# An antibody Fv against a Lottia gigantea SGNH esterase-type protein

The starting design is an antibody Fv set against a helix and a neighbouring strand of an SGNH hydrolase-type esterase domain-containing protein from Lottia gigantea. All structures and binding effects described here come from prediction, and none from laboratory measurement.

Target, possibly one domain of the full protein: MTTPRPNPETPKPQRTNTRRRLSLTTSPSSPACKPRRHNNEKDKSKWSIPTLTKPTVIIGSSNISNIPFLHPDTQAESYPGARIQHINTLLSKITPTTIPKKVLFHVGLNNQQESGESIHRRMLELLKLAKSKFPSATLYATQIPYSKELQ

Starting design: VH: QVHLVQSGSELKKPGASVKVSCKASGYSITDLTIKWVRQAPGQGLEWMGWIDKKLDVIAYAQGFTGRFVFSLDTSVDTAFLEISSLKTEDTGIYYCATSSPSSDLSPYQLFFYLDVWGRGTLVTVSS VL: QSVLTQPPSASGTPGQSVNISCSGSSSIIRRNHVYWYQQLPGTAPKLLIYRNNKRPSGVPDRFSGSKSDTSASLAISGLRSEDEADYYCATTGNVFAPQLFGGGTKLTVL

Predicted complex (target, then binder):
């Protein structure tokens, strides 16, 4: 026994985020949506990206799970512990049927043992792949703090 | 040889907008990564972010993800920085910078090699 | 406060040598390359040293850089009055924020 992997327990697709409504009474919109947090995997090759359906897509490590309010036009996929190369591998597996207008990458904190030049090389490799997968999308990246104090 | 020519000084009131230009010559702006750096009066240099046409990437440093917009007009080889809803603390000199192409450095090393700077554009925000 | 710490000022007399320090954590300084910029009064910054200790063409060899695990140093020998400027260290520190600047050091040549 056993490496049970029941298909029915896969997390719900991002499509359910569009149905979330109002749990906070003071928000300007209905802030029902949170980023989708994927399982904390030892074997990162088990990760996959659910079908991308929204015009704005955020892909990154655990820090994007902290977004408290997700616009209904936004799909956010959080991969705890992900390094840049893991996101590259995830992206290499997809053939998107709907091209987002904007894609934001928030990843790199788990690469802090590498030099800034190495990290920059990995992000450029990721962005080149992303351009091939999403040729009409505008690509964004956020600054990631480079500090042992973030540990 | 790459040169960057910036637009002249701007005097604005709080709440207005400003658009600073940075014209590249010697190279097409599509072959350059344009970086933006701010210097408040009597203060040091502060990294704002960068824009690259080939990558279709716009990257903003922390603190510059709101009212600051980078753009390019490739037909006139010009980068722009637009600041909306100006505040008095936006007063400062705004530089654009880039790397000269070089066979001595790899593309990843060249990204950090900021040897070409515009003269700077002073933006003064005053009531 | 900057991730890179520089003394706010330094001074020397013509013909002497001066060192300007740039301190940071080992995870920043040891793992990354350090760059130095000179900013003469009223002018844009000028790249002075790249990748710890290399000089661009046209920078005199009296400017030199060095680095340890937690500190970098700019050495200026044979000081001249035209060396009076602000000096900034910088490193790569973040994804897509390729230069994190020190606070700057104002060098006065007396």

Binder residues carry H: or L: for the heavy or light chain and are numbered sequentially along each. Target residues have no prefix.

CDR-H3 covers the helix with H:Y108, H:F111 and H:F112, which between them contact E117, H120, R121 and L124. In CDR-H2, H:D56 and H:I58 make backbone hydrogen bonds with the strand at L139, and H:D56 forms a salt bridge with K131. L:H33 and L:R51 engage E117, while CDR-L3 sets L:V95 and L:F96 against nonpolar residues including M123.

Each variant is built on the best design so far, called the reference, and compared with it.

## 1. H:F112→Y

With H:F112→Y, predicted affinity is essentially unchanged, and the starting design remains the reference. In CDR-H3, the phenylalanine lies against E117 and H120, whereas the tyrosine only grazes H120. The L:R51 salt bridge to E117 is lost, but H:I58 gains contact with Y140 and H:Y108 with H120, which may offset the losses.

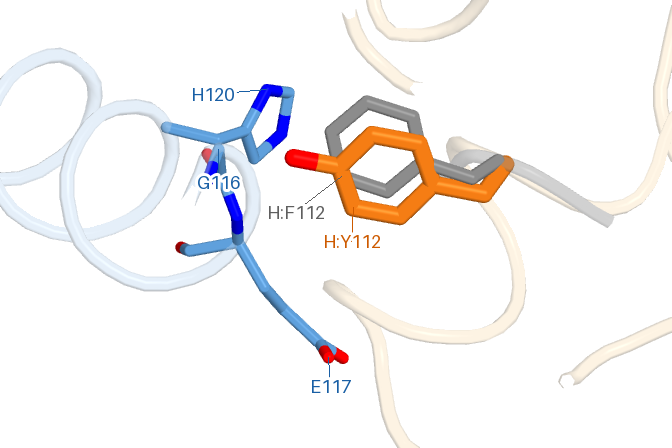
H:F112→Y beside G116, E117 and H120, with the old side chain gray, the new one orange and target residues blue. The close-ups each come from a single predicted structure, whose polar contacts are dashed; the text follows the consensus of the predictions, so the two can differ.

## 2. H:Y108→L/L:N32→Y

H:Y108→L/L:N32→Y underperforms in silico and is dropped. In the reference, H:Y108 rests on R121 and L124, and L:N32 in CDR-L1 hydrogen-bonds to Y146 and the G116 backbone. The variant cannot be placed reliably on the target, so its contacts are unknown. Either losing a broad ring or crowding a small polar site could be responsible.

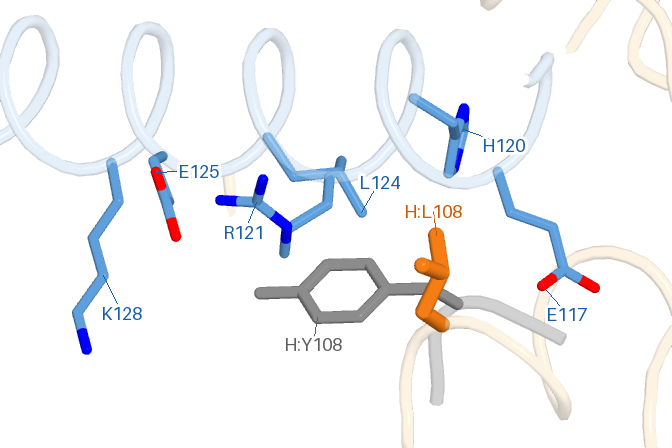
H:Y108→L near E117, H120, R121 and L124.

## 3. L:P56→L/L:N94→S

Predicted affinity holds level with L:P56→L/L:N94→S, and the reference stands. CDR-L2 position 56 has no stable target contact with either residue. In CDR-L3, L:N94 contacts I144 and P145 and hydrogen-bonds to the I144 backbone, while the shorter serine just brushes Q143 through Y146. The L:N32 bond to Y146 also goes, suggesting that these two hydrogen bonds contribute little.

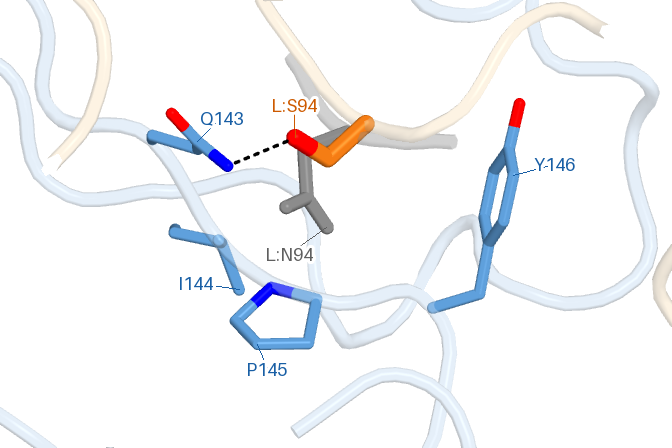
L:N94→S alongside Q143, I144, P145 and Y146.

## 4. H:S106→P/L:V95→S

Predicted affinity rises with H:S106→P/L:V95→S, which becomes the reference. Neither residue at H:106 holds a contact with the target, though proline may stiffen CDR-H3. L:V95 sits against I119 and M123, and serine makes only light contact with G116, I119 and H120.

The Fv shifts, losing the bonds from L:N32 to Y146 and from L:N94 to I144. These contacts do not explain the gain. A smaller side chain may let CDR-L3 settle differently, but either mutation could be the cause.

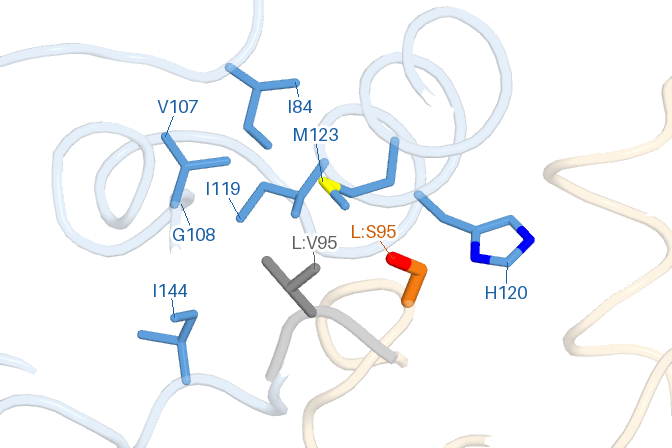
L:V95→S among V107, I119, H120 and M123.

## 5. H:P107→L/L:P98→A

H:P107→L/L:P98→A leaves predicted affinity about where it was and is not kept. H:P107 skims L124, and leucine finds no lasting contact. At L:98, proline and alanine both graze Q143. New contacts from H:V57 to L139, H:Q62 to P145 and L:R31 to the Q112 backbone bring no net benefit. Neither proline appears essential.

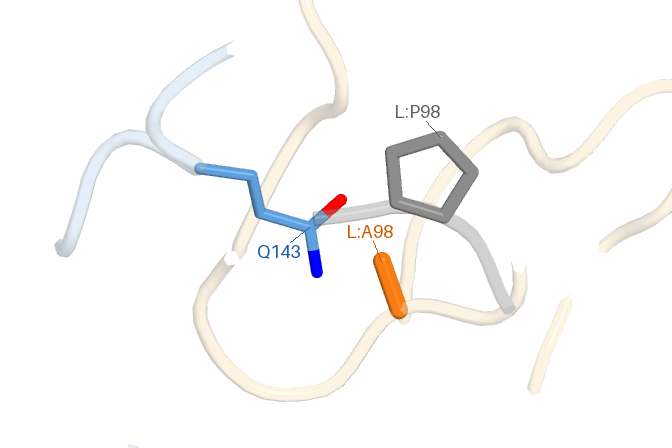
L:P98→A next to Q143.

## 6. L:A97→D

The single mutation L:A97→D outperforms the reference in silico and replaces it. The CDR-L3 alanine lightly touches Q143 and I144, while the aspartate has no steady partner on the target. As the pose shifts, H:V57 comes against L139 and H:I58 recovers its backbone hydrogen bond with that residue. The benefit therefore seems indirect: a charged side chain that prefers solvent may reposition the Fv so that CDR-H2 meets the strand better.

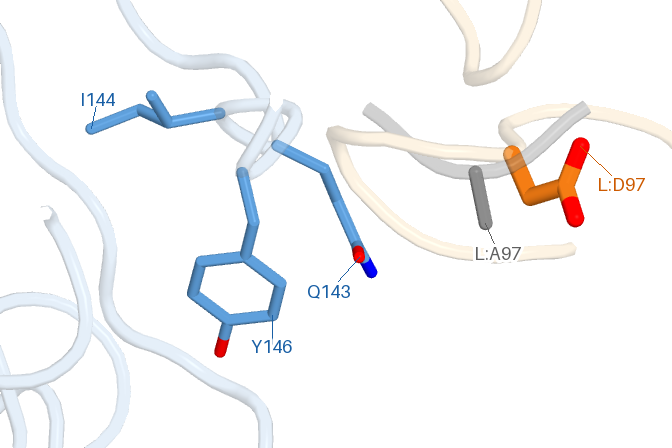
L:A97→D near Q143, I144 and Y146.

## 7. H:F111→Q/L:N94→W

Predicted affinity falls sharply with H:F111→Q/L:N94→W, so both mutations are discarded. Glutamine gives up the contact that the H:F111 ring makes with H120. L:N94 now lies against I119, but tryptophan meets Y146 instead, as does L:V3. In the altered pose, H:D56, H:V57 and H:I58 all lose their hold on L139. The missing ring, the added bulk or both may pull CDR-H2 out of register with the strand.

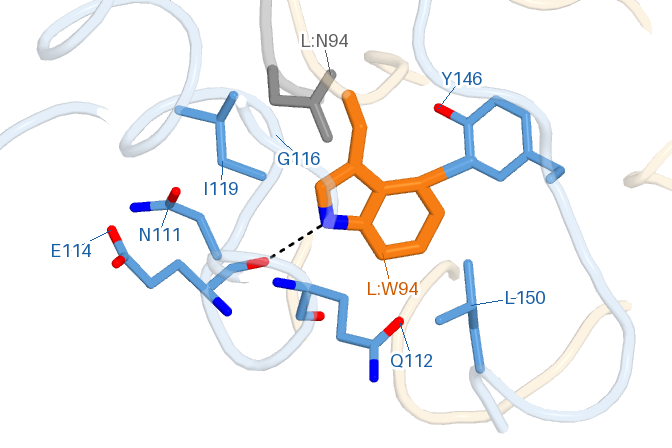
L:N94→W with Q112, I119, Y146 and L150.

## 8. H:P107→D/L:N32→D/L:N94→T

With H:P107→D/L:N32→D/L:N94→T, predicted affinity increases, and all three mutations carry forward. Where proline merely skims L124, H:D107 sits against it and forms a salt bridge with K128. L:D32 keeps the asparagine's hydrogen bond to the G116 backbone. L:T94 trades firm contact with I119 for a light touch on it and Q112.

The pose adjusts, drawing L:H33 against E117 while H:F112 leaves G116 and L:F96 leaves Q143. The new charge pair is a plausible source of the gain, although this variant cannot separate the three mutations.

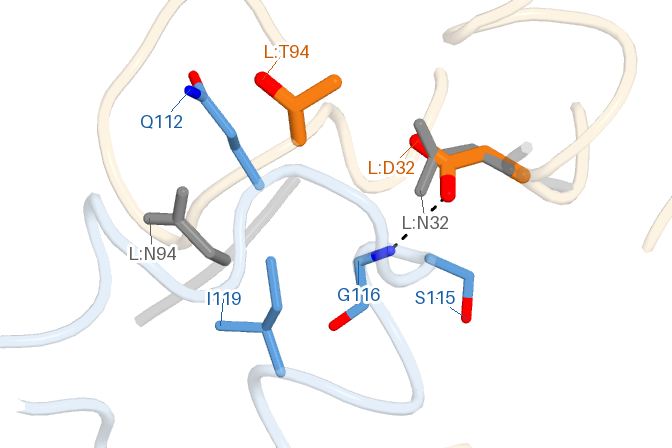
L:N94→T and L:N32→D near Q112, S115, G116 and I119, with the old binder superposed on the new pose.

## 9. H:D107→I

H:D107→I underperforms in silico by a wide margin, and the aspartate stays. Isoleucine cannot pair with K128 and scarcely reaches L124. The Fv moves, and although H:F112 regains G116, CDR-H2 loses contacts with K128, L139 and T138. This single mutation shows that the aspartate matters in the current design. Together with the neutral result for leucine in variant 5, it suggests that the site rewards a negative charge more than hydrophobic bulk.

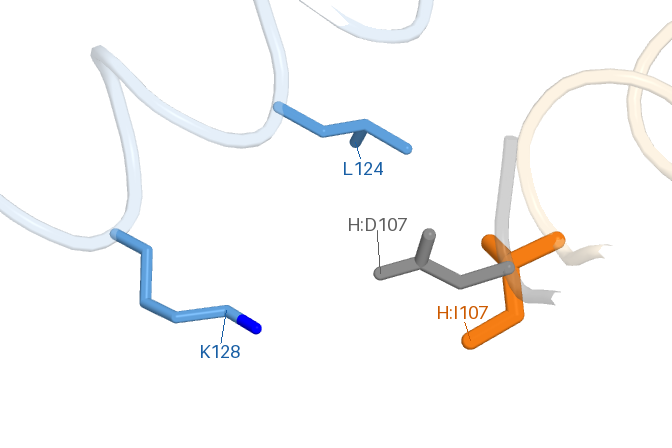
H:D107→I facing L124 and K128.

## 10. H:W50→Q/H:Y108→F/L:D32→G

Predicted affinity decreases steeply with H:W50→Q/H:Y108→F/L:D32→G, leaving the reference in place. H:W50 in CDR-H2 lightly touches H120 and L127, and glutamine holds neither. H:Y108 spans E117, H120 and R121, but phenylalanine keeps only R121. Glycine at L:32 has no side chain to bond with the G116 backbone. The pose changes, and L:H33 loses its hydrogen bond to E117. All three mutations reduce contact with the helix, so none can be singled out.

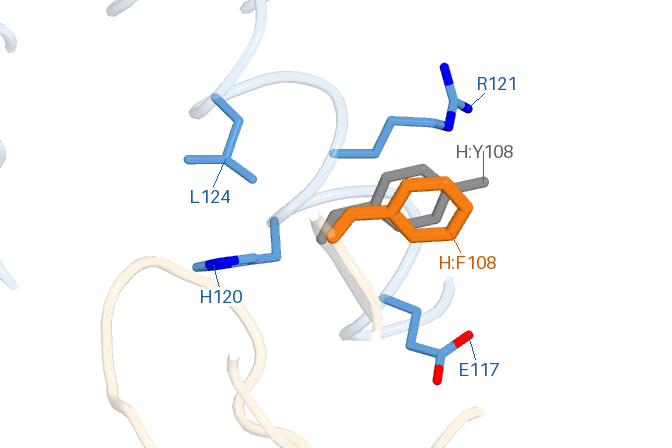
H:Y108→F by E117, H120, R121 and L124, with the old binder superposed on the new pose.

## 11. H:L55→Q/L:D32→G/L:S95→I

H:L55→Q/L:D32→G/L:S95→I brings a large fall in predicted affinity and is set aside. H:L55 in CDR-H2 leans on K128, whereas glutamine only brushes it, L127, K131 and L139. Glycine again forfeits the G116 bond. Isoleucine at L:95 presses on I119 more fully than serine does, yet in the shifted pose H:Y108 leaves H120 and L:R31 loses its bonds to the Q112 and Q113 backbone.

Both variants with L:G32 fare badly, which hints that the G116 bond matters, but each carries other mutations.

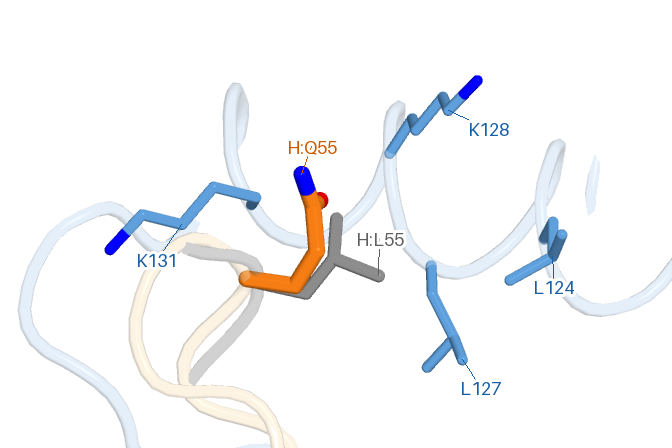
H:L55→Q near L124, L127, K128 and K131.

## 12. L:H33→Y/L:Q99→L

L:H33→Y/L:Q99→L outperforms the reference in silico and takes its place. The CDR-L1 tyrosine still lies against E117, though without the histidine's hydrogen bond. CDR-L3 position 99 has no steady target contact before or after.

The Fv resettles: H:W50 meets H120, H:I58 adds a backbone hydrogen bond with A141, and H:A59 contacts A141, while L:F96 leaves M123. Longer pairing with the strand may account for the gain, but which mutation produces it is unresolved.

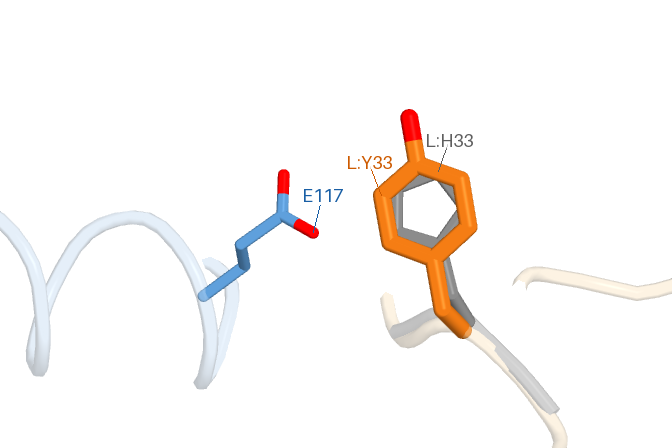
L:H33→Y beside E117.

## 13. L:S27→I/L:R51→N

Predicted affinity decreases with L:S27→I/L:R51→N, and neither mutation is kept. In CDR-L1, L:S27 grazes P4, while isoleucine contacts L150. In CDR-L2, the shorter, neutral asparagine loses the arginine's salt bridge to E117.

The shifted pose adds contacts, including a hydrogen bond from H:Q109 to E117, but undoes the recent gains at H120 and A141. Variant 1 loses the same salt bridge at no net cost, so the change of pose may matter as much as the charge.

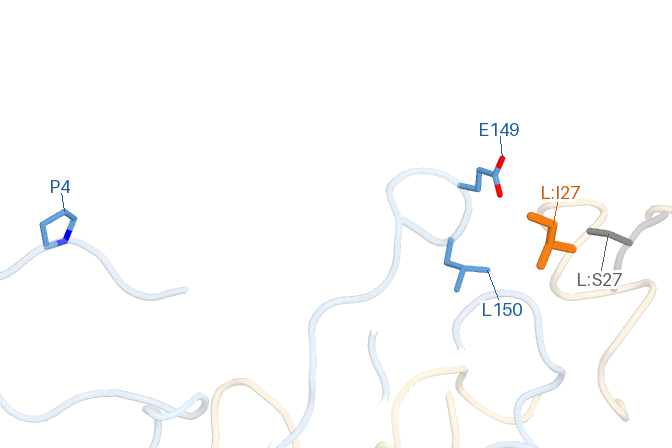
L:S27→I with P4, E149 and L150.

## 14. L:Y33→M

Predicted affinity barely moves with L:Y33→M, so the tyrosine is retained. Methionine rests against E117 as tyrosine does, and the framework residue H:Y60 gains contact with Y140. The position appears to need neither a ring nor a hydrogen bond, provided its side chain covers the glutamate.

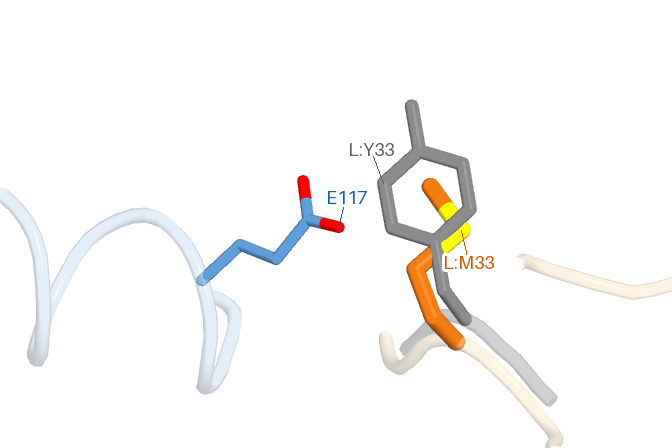
L:Y33→M against E117.

## 15. H:I58→F/H:F112→Y

With H:I58→F/H:F112→Y, predicted affinity falls substantially, and the reference is unchanged. H:I58 contacts T138 and Y140 and makes backbone bonds with L139 and A141. Phenylalanine keeps only T138 and the L139 bond. H:Y112 preserves contact with E117 and H120 and adds a hydrogen bond to the G116 backbone.

As the pose moves, H:A59 leaves A141, L:F96 leaves H106, and L:S95 loses a bond to the V107 backbone. H:F112→Y alone is neutral in variant 1, albeit in a different background, so suspicion falls on replacing the strand-favoring isoleucine with a bulkier ring.

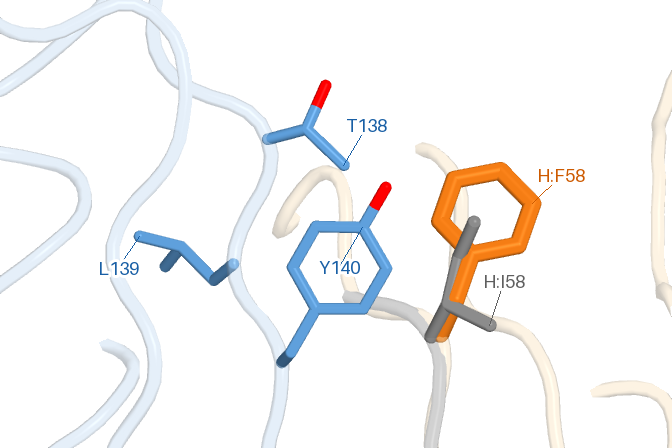
H:I58→F along T138, L139 and Y140.

## What the predictions favor

The best design is variant 12, which far outperforms the start in silico and has a confidently modelled interface. It carries H:S106→P/H:P107→D/L:N32→D/L:H33→Y/L:N94→T/L:V95→S/L:A97→D/L:Q99→L.

Final design: VH: QVHLVQSGSELKKPGASVKVSCKASGYSITDLTIKWVRQAPGQGLEWMGWIDKKLDVIAYAQGFTGRFVFSLDTSVDTAFLEISSLKTEDTGIYYCATSSPSSDLPDYQLFFYLDVWGRGTLVTVSS VL: QSVLTQPPSASGTPGQSVNISCSGSSSIIRRDYVYWYQQLPGTAPKLLIYRNNKRPSGVPDRFSGSKSDTSASLAISGLRSEDEADYYCATTGTSFDPLLFGGGTKLTVL

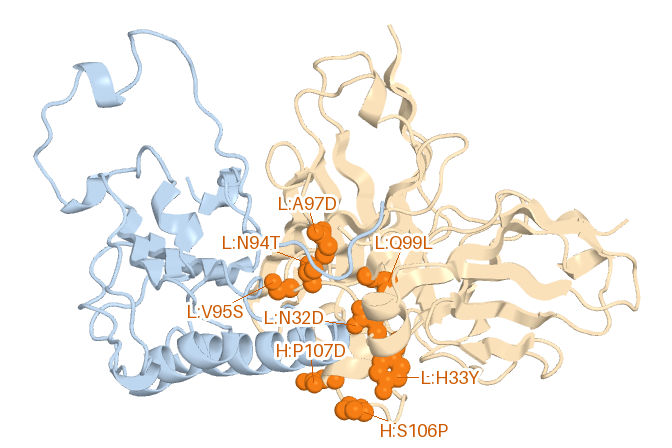
The final complex, with the target pale blue, the binder pale orange and side chains that differ from the start as orange spheres.

Along the target strand, the predictions favor backbone pairing from H:D56 and H:I58 to L139 and A141, supported by aliphatic side chains at H:57 and H:58. Beyond the strand, framework residues H:Y60 and H:S84 hydrogen-bond to E149 and K148.

On the helix, they favor aromatic cover around H120 from H:W50, H:Y108, H:F111 and H:F112, bordered by complementary charges. H:D107 pairs with K128, the best-supported single interaction, while H:D56 meets K131 and L:R51 meets E117. L:D32 bonds to the G116 backbone and pairs with R5, and either tyrosine or methionine at L:33 covers E117.

In CDR-L3, the favored pattern is small polar residues at L:94 and L:95, phenylalanine at L:96 reaching H106, L109 and A141, and aspartate at L:97.

The clearest change to avoid is replacing H:D107 with a hydrophobic residue such as isoleucine. With less certainty, since these mutations come in combinations, the predictions also disfavor extra bulk at H:58, L:94 or L:95, glycine or tyrosine at L:32, and removing the aromatic rings that cover the helix.